Tuning a nanobody against a yeast nucleosome assembly protein

The target is the putative nucleosome assembly protein C36B7.08c from the fission yeast Schizosaccharomyces. The site is largely helical and comes in two parts: a patch that mixes hydrophobic side chains with glutamates, and an acidic stretch farther along the chain.

Target sequence: MEAAQAFENLANLEQEFGKAEIEILKKQNELFQPLFEQRRDILKTINNFWVVVLEAAGDEISQYITPEDSVLLEKLENIYVERFNEKEPRDVRISLTFQPNEYLQDDNLTLVKEVRIKEEKAKDDEGLEKKITKYTSQPVDIHWKPGKSLFRKNKKLPPNFFDYFQWTGEEEDDDFDGATLTIFLAEDLFPNAVKYFTEAMTEEASDEDESVDLEEDEEEEDEEDEEGDEEKQEPPSKKSKKSN

Starting nanobody, 125 residues: QVQLVESGGGSVQAGGSLRLSCAASGYTSSIFTMGWFRQAPGKEREGVAALNIASGSTYYADSVKGRFTVSLDNAKNTVYLQMNSLKPEDTALYYCAANTRFSRHYLKPKRYNYWGQGTQVTVSA

Modelled complex:
């Protein structure tokens, strides 16, 4: 059928678009890497730069952060994203560097998460070949101080921010979307870090002034995330009593 | 999922002291920050003092720094506000609040998602 041939041709064309996107990313990585290195040197002079950026990122990051995670994140000195693979420019190495703190051993203040693209061929429900993209990684050996691990104690608990370093992308029932977090960190947060920071500084200035041009953005965030959740308060806590 | 109960309000002469208490219950393990806010008649609600539950760090409005102290009793999930050297301009309805989301804006009311009923503090000249 003519339509079947047209869809096969469109599928082949989509592969050519994909190749072009890879070449664009290779060039972007080449041009941006020395600029990000210069930015890193500049950002060292700004106290708390990265924890402010993480806060400004909103729900993309805050959904994972527990109160105790936030104590360690206050010691965050740097986030760096390295594109290290010339053959696969989507592969990333994300490094978090911390000041000395109460959670990490002094020999492990830099946590390095390497995430690699794995493309697999599969067939759809109609038997047509399609390409699926999978992000995979390895667990990071974190040297926690005694009793200070932030890894969740069991899989029944919701994952927290530092559970990202245990995520592999190869578990069938994994409840941590490490691929989405990797993409956000590497393609949004890191490249746009100065934008996030300046937005946070503008928000602070507006909060000190009764005339606030940015209230609409905060209301939209509140409507999506908080208004619905606040109206569904459920206090299922049962206190445990030992009578007598 | 979090309930807050304030106590300790009242009337006092200028120069006096009061201590406010706020007991938290429910899913208190989710609390990042507990804070004290106040609202005088005809004024907007303003941050007074706050405490990060996990770190114990404290934060104060400039108008109360050196006079007010916020502290935590972890065993009881109770936050206190010790108010010394009270002035007539401290007269307000004082609210306890909790924030269960990651935020570094400790004294901004809109960052807090759980609120108590408030307790009145009146300081006579």
């Amino acid at each position: 059928m003519e339509a079947a041939q047209a869809f096969e041709n469109l599928a082949n064309l989509e592969q050519e678009f994909g190749k072009a996107e890879i070449e664009i990313l290779k060039k972007q990585n080449e041009l941006f890497q020395p600029l990000f290195e210069q930015r890193r040197d500049i950002l060292k002079t700004i106290n708390n730069f990265w924890v402010v950026v993480l806060e400004a990122a909103g729900d993309e990051i805050s959904q994972y952060i527990t109160p105790e995670d936030s104590v360690l994140l206050e010691k965050l000195e740097n986030i760096y994203v390295e594109r290290f693979n010339e053959k696969e420019p989507r592969d990333v190495r994300i490094s978090l560097t911390f000041q000395p703190n109460e959670y990490l051993q002094d020999d492990n203040l830099t946590l390095v998460k390497e995430v690699r693209i794995k493309e697999e061929k599969a067939k759809d429900d109609e038997g047509l070949e399609k390409k699926i993209t999978k992000y995979t990684s390895q667990p990071v050996d974190i040297h926690w101080k005694p009793g200070k691990s932030l890894f969740r104690k069991n899989k029944k608990l919701p994952p927290n921010f530092f559970d990202y370093f245990q995520w592999t992308g190869e578990e069938e029932d994994d409840d941590f979307d490490g691929a989405t977090l990797t993409i956000f960190l590497a393609e949004d947060l890191f490249p746009n870090a100065v934008k996030y920071f300046t937005e946070a500084m503008t928000e602070e200035a507006s909060d000190e002034d009764e005339s606030v041009d940015l209230e609409e953005d905060e209301e939209e965030e509140d409507e999506e995330d908080e208004e619905g959740d606040e109206e569904k308060q459920e206090p299922p806590s049962k206190k445990s009593k030992k009578s007598n | 999922q979090v309930q807050l109960v304030e106590s300790g309000g009242g009337s006092v002469q200028a120069g006096g002291s009061l201590r406010l208490s706020c007991a938290a219950s429910g899913y208190t393990s989710s609390i990042f920050t507990m804070g004290w806010f106040r609202q005088a008649p005809g004024k907007e609600r303003e941050g007074v003092a706050a405490l990060n539950i996990a770190s114990g760090s404290t934060y104060y409005a400039d108008s109360v720094k050196g006079r007010f102290t916020v502290s935590l009793d972890n065993a009881k999930n109770t936050v206190y506000l010790q108010m010394n050297s009270l002035k007539p301009e401290d007269t307000a309805l004082y609210y306890c609040a909790a924030n269960t989301r990651f935020s570094r804006h400790y004294l901004k009311p809109k960052r807090y998602n759980y609120w108590g009923q408030g307790t009145q503090v009146t300081v006579s000249a």

Numbering runs sequentially along each chain rather than following an antibody scheme. Every structure and binding effect here is a model prediction, not an experimental finding.

At the start, the nanobody's CDR1 and CDR2 loops lie along target residues 65 to 71, while CDR3 reaches from target Glu55 and Glu74 over to Glu203, Glu204 and Asp207. Each design makes substitutions in the current lead, initially this starting sequence, and is compared with it.

Design 1. A54G and F102Q come together. The binder's Ala54, in CDR2, rests against target Pro67 and Glu68, and its Phe102, in CDR3, against target Leu54, Glu55, Ile65 and Ser70. This variant is expected to bind much more weakly than the current lead. It cannot be placed reliably on the target, so there are no new contacts to read. Losing a methyl group and an aromatic ring plausibly costs hydrophobic contact, though the two effects cannot be separated.

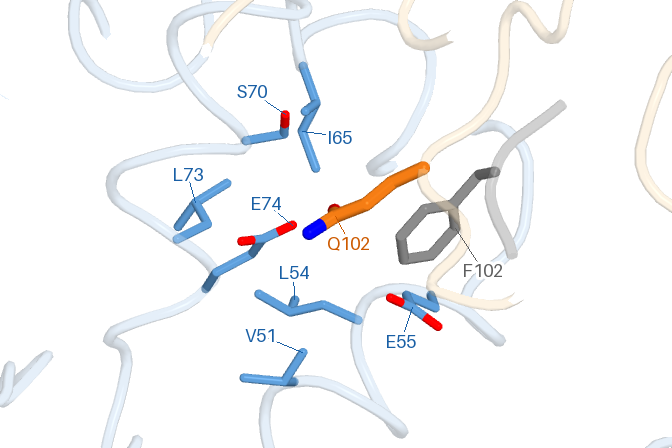
F102Q beside target Leu54, Glu55, Ile65 and Ser70, with the old side chain gray, the new one orange and target residues blue. These views use one predicted model apiece and draw its polar contacts as dashes; a bond that most other predictions lack is treated as absent in the text.

Design 2. F102W puts a larger ring system in place of the phenylalanine that meets target Leu54, Glu55, Ile65 and Ser70. Its predicted effect is to strengthen binding, and this becomes the current lead. In a different pose, Trp102 keeps those partners, extends to target Val51, Leu73 and Glu74, and hydrogen bonds to Glu74. The indole probably suits this spot because it covers more hydrophobic surface while offering an NH to the neighboring acid.

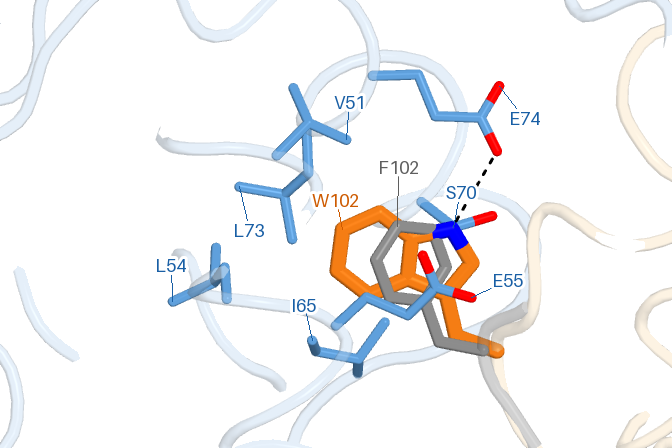
F102W among target Val51, Leu54, Ile65, Leu73 and Glu74, with the old binder laid onto the new pose.

Design 3. S55T adds a methyl group to the CDR2 serine that sits against target Val71. In the model, this binder holds on far more weakly than the current lead. Thr55 still meets Val71, but the nanobody adopts another pose. The contacts do not explain the drop; perhaps there is little room for extra bulk here.

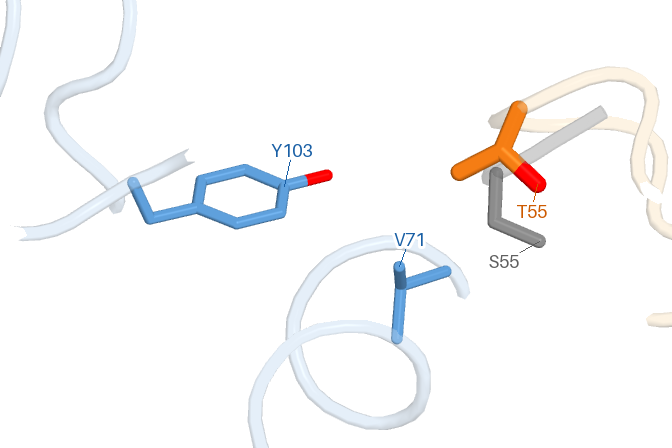
S55T near target Val71 and Tyr103, with the old binder laid onto the new pose.

Design 4. W102F is paired with K110E, both in CDR3. Binder Trp102 spans the hydrophobic patch and bonds to target Glu74, while Lys110 only grazes target Ser206 and Asp207. The variant's predicted binding underperforms the current lead. The pose changes, Phe102 loses target Val51, Leu73 and Glu74, and Glu110 puts a negative charge near Asp207. Reduced coverage and charge repulsion could each contribute.

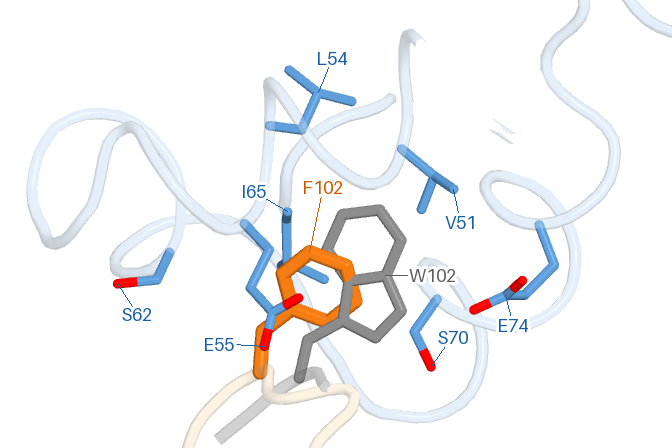
W102F with target Val51, Leu54, Glu55, Ile65, Ser70 and Glu74.

Design 5. T28I and Y106R alter CDR1 and CDR3. The binder's Thr28 has no lasting contact with the target, and its Tyr106 hydrogen bonds to target Glu74. The variant is expected to bind more strongly than the current lead, so both substitutions carry forward. The pose shifts, and Arg106 forms a salt bridge with Glu74, while Ile28 still has no regular partner. Giving the acid a charged partner is the likelier source of the gain, but this pairing cannot establish that.

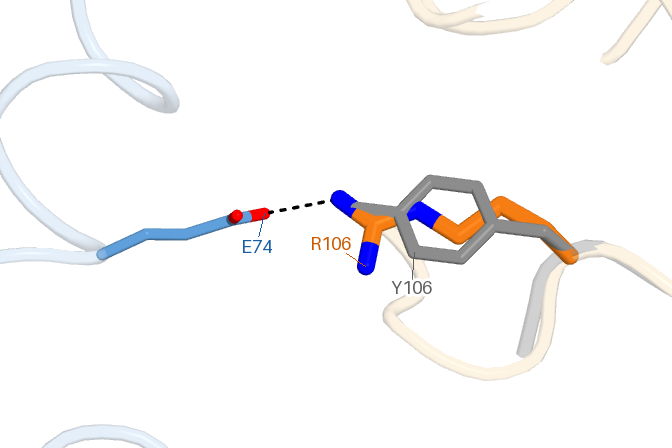
Y106R and target Glu74, with the old binder laid onto the new pose.

Design 6. R104K swaps one positive CDR3 residue for another. The arginine lies against target Val51 and Glu55, with a backbone hydrogen bond to Glu55. The substitution is predicted to weaken binding sharply. Lys104 keeps the backbone bond but loses the packing, and the pose shifts. Charge alone seems insufficient here: arginine's reach and flat guanidinium group probably supply a fit that lysine cannot.

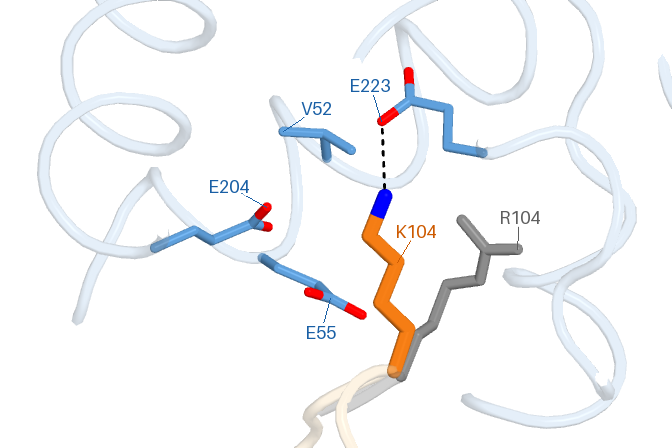
R104K near target Val52, Glu55 and Glu204, with the old binder laid onto the new pose.

Design 7. W102F now comes alone, replacing the tryptophan that covers the patch from target Val51 to Leu73 and bonds to Glu74. This binder is computed to bind more weakly than the current lead. In a changed pose, Phe102 reaches only target Leu54, Glu55, Ile65 and Ser70. The result mirrors design 2 and supports the idea that the larger ring and its hydrogen bond are useful.

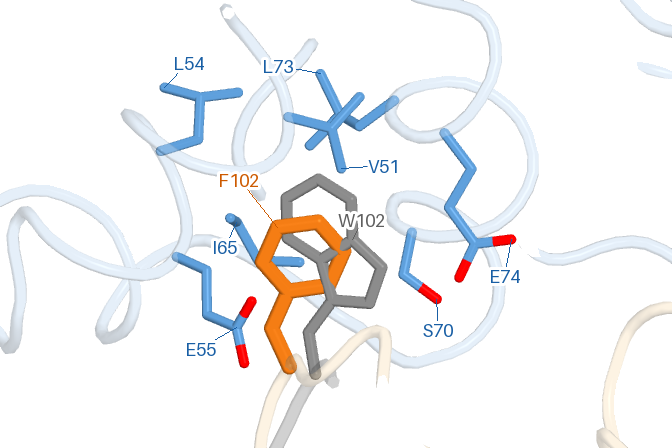
W102F among target Val51, Leu54, Ile65, Leu73 and Glu74, with the old binder laid onto the new pose.

Design 8. R106K replaces the binder arginine that forms a salt bridge with target Glu74. Modelled binding falls short of the current lead. Yet Lys106 keeps the bridge, and as the pose shifts, binder Arg104 picks up target Val52 and binder Lys110 hydrogen bonds to the backbone of target Asp207. These contacts do not account for the loss, although arginine may engage a carboxylate with better geometry.

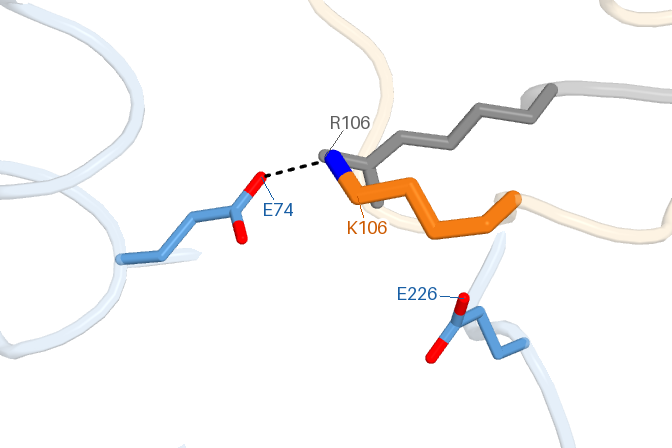
R106K with target Glu74 and Glu226.

Design 9. S30T and F32Y both fall in CDR1. The binder's Ser30 brushes target Pro67, and its Phe32 nestles against target Ile65, Thr66, Pro67 and Ser70. This variant is expected to bind far less tightly than the current lead. With the pose shifted, Thr30 remains marginal, while Tyr32 trades packing against Ile65 for a hydrogen bond to its backbone. The added hydroxyl may disturb a snug fit, though S30T could share the blame.

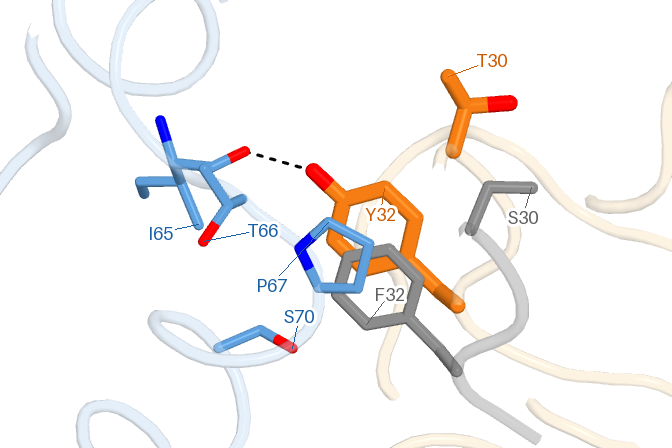
F32Y and S30T beside target Ile65, Thr66, Pro67 and Ser70.

Design 10. S30N and S55Y replace the binder serines that skim target Pro67 and rest on target Val71, respectively. Together they are predicted to weaken binding greatly. Asn30 still hardly meets Pro67. Tyr55 keeps Val71 and adds packing and a hydrogen bond with target Glu102, and in the shifted pose binder Lys110 gains a salt bridge to target Asp207. The extra contacts leave the result unexplained. As in design 3, bulk at binder position 55 may be unwelcome, but here it is not tested alone.

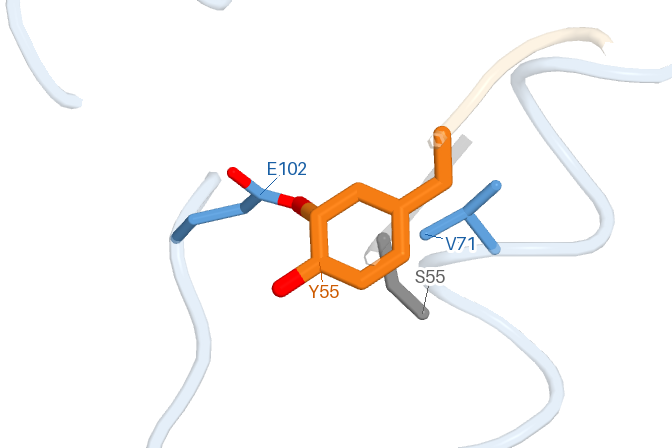
S55Y with target Val71 and Glu102.

Design 11. R106H and R111V remove CDR3 arginines that form salt bridges with target Glu74 and Asp207, respectively. This binder is expected to bind more weakly than the current lead. The pose differs, His106 makes only slight contact with Glu74, and Val111 has no stable partner. Shedding positive charge against such an acidic surface is a likely cause, with each substitution's share unknown.

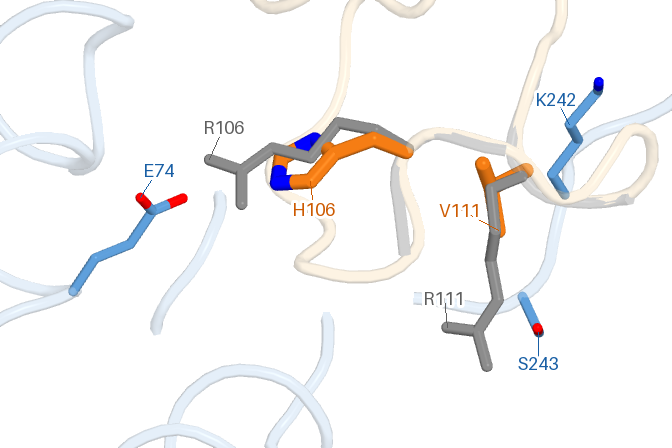
R111V and R106H with target Glu74, Lys242 and Ser243, the old binder laid onto the new pose.

Design 12. F32L is combined with H105D. Binder Phe32 sits against target Ile65, Thr66, Pro67 and Ser70, while His105, in CDR3, leans on target Glu204 and hydrogen bonds to it. Predicted binding lags far behind the current lead. No dependable pose emerges. Leucine lacks the ring's broad face, and aspartate could repel Glu204, so either substitution might be responsible.

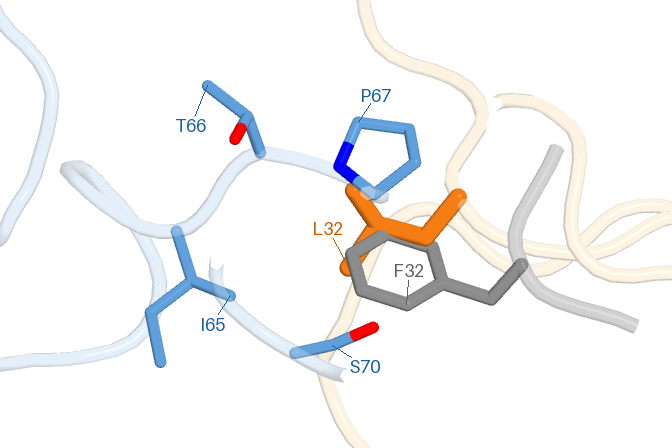
F32L beside target Ile65, Thr66, Pro67 and Ser70.

Design 13. M34I and R106Y change a CDR1 methionine with no consistent target contact and the arginine paired with target Glu74. The variant is predicted to show weaker binding than the current lead. Ile34 also has no consistent contact, and Tyr106 only brushes Glu74. As the pose shifts, binder Arg104 takes up a salt bridge with Glu74, but Trp102 loses its packing against that residue and Lys108 loses its bridge to target Glu208. This fits a preference for arginine at binder position 106, although M34I may also matter.

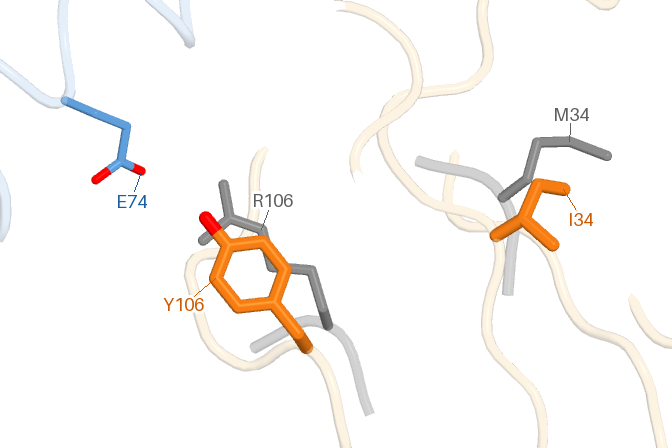
R106Y and M34I, with target Glu74.

Design 14. N52S and S57D both lie in CDR2, where binder Asn52 lightly touches target Val71 and Ser57 has no regular partner. The pair is predicted to strengthen binding, making this the current lead. The pose shifts, but neither Ser52 nor Asp57 holds a lasting target contact, so the contacts offer no explanation. An indirect effect on the loop's shape is possible.

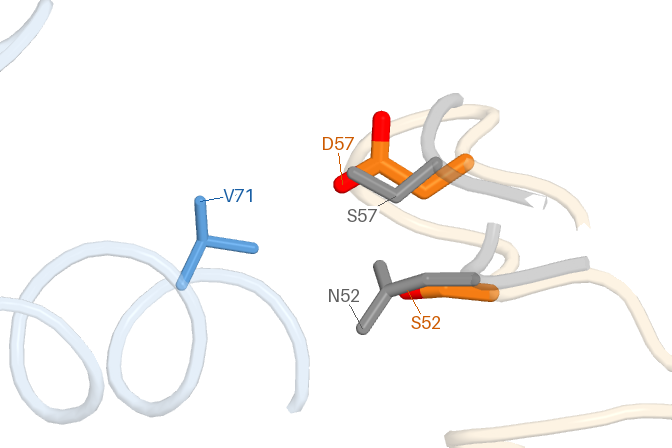
N52S and S57D, with target Val71.

Design 14 is the best overall, carrying T28I, N52S, S57D, F102W and Y106R. Its interface is modelled with confidence, and its predicted binding is far stronger than that of the starting nanobody.

Final sequence: QVQLVESGGGSVQAGGSLRLSCAASGYISSIFTMGWFRQAPGKEREGVAALSIASGDTYYADSVKGRFTVSLDNAKNTVYLQMNSLKPEDTALYYCAANTRWSRHRLKPKRYNYWGQGTQVTVSA

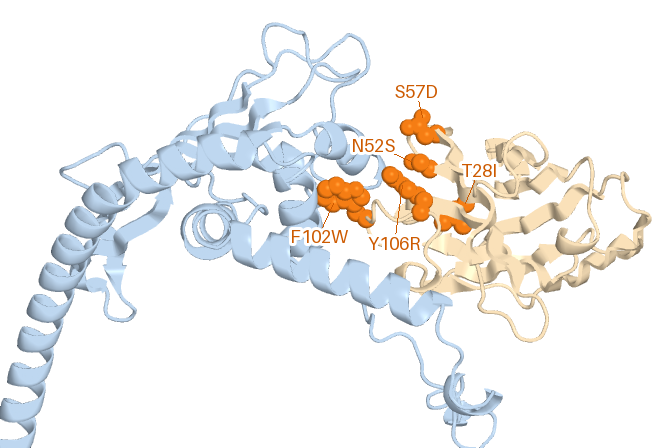
The final complex, with the target pale blue, the binder pale orange and the side chains that differ from the start as orange spheres.

So what does this target want? The predictions favor tryptophan at binder position 102, covering target Val51, Leu54, Ile65 and Leu73 and hydrogen bonding to Glu74. They favor arginine at binder positions 104 and 106, facing target Glu55 and Glu74, and a small serine at binder position 55 against Val71. These preferences all have support from single substitutions.

On the less direct evidence of paired substitutions and modelled contacts, the predictions also favor keeping the binder's Phe32 and Ala54 around target Pro67, and its His105 against Glu204. Binder Ser103 hydrogen bonds to target Glu55, while Lys108, Lys110 and Arg111 face target Asp207, Glu208 and Glu210, where positive charge is a natural match.

The changes they disfavor are a smaller ring at binder position 102, a larger residue at 55, lysine in place of Arg104 or Arg106, and probably acidic residues where CDR3 meets the target's acidic stretch. Even a swap that keeps the charge or adds a hydrogen bond can come with weaker predicted binding.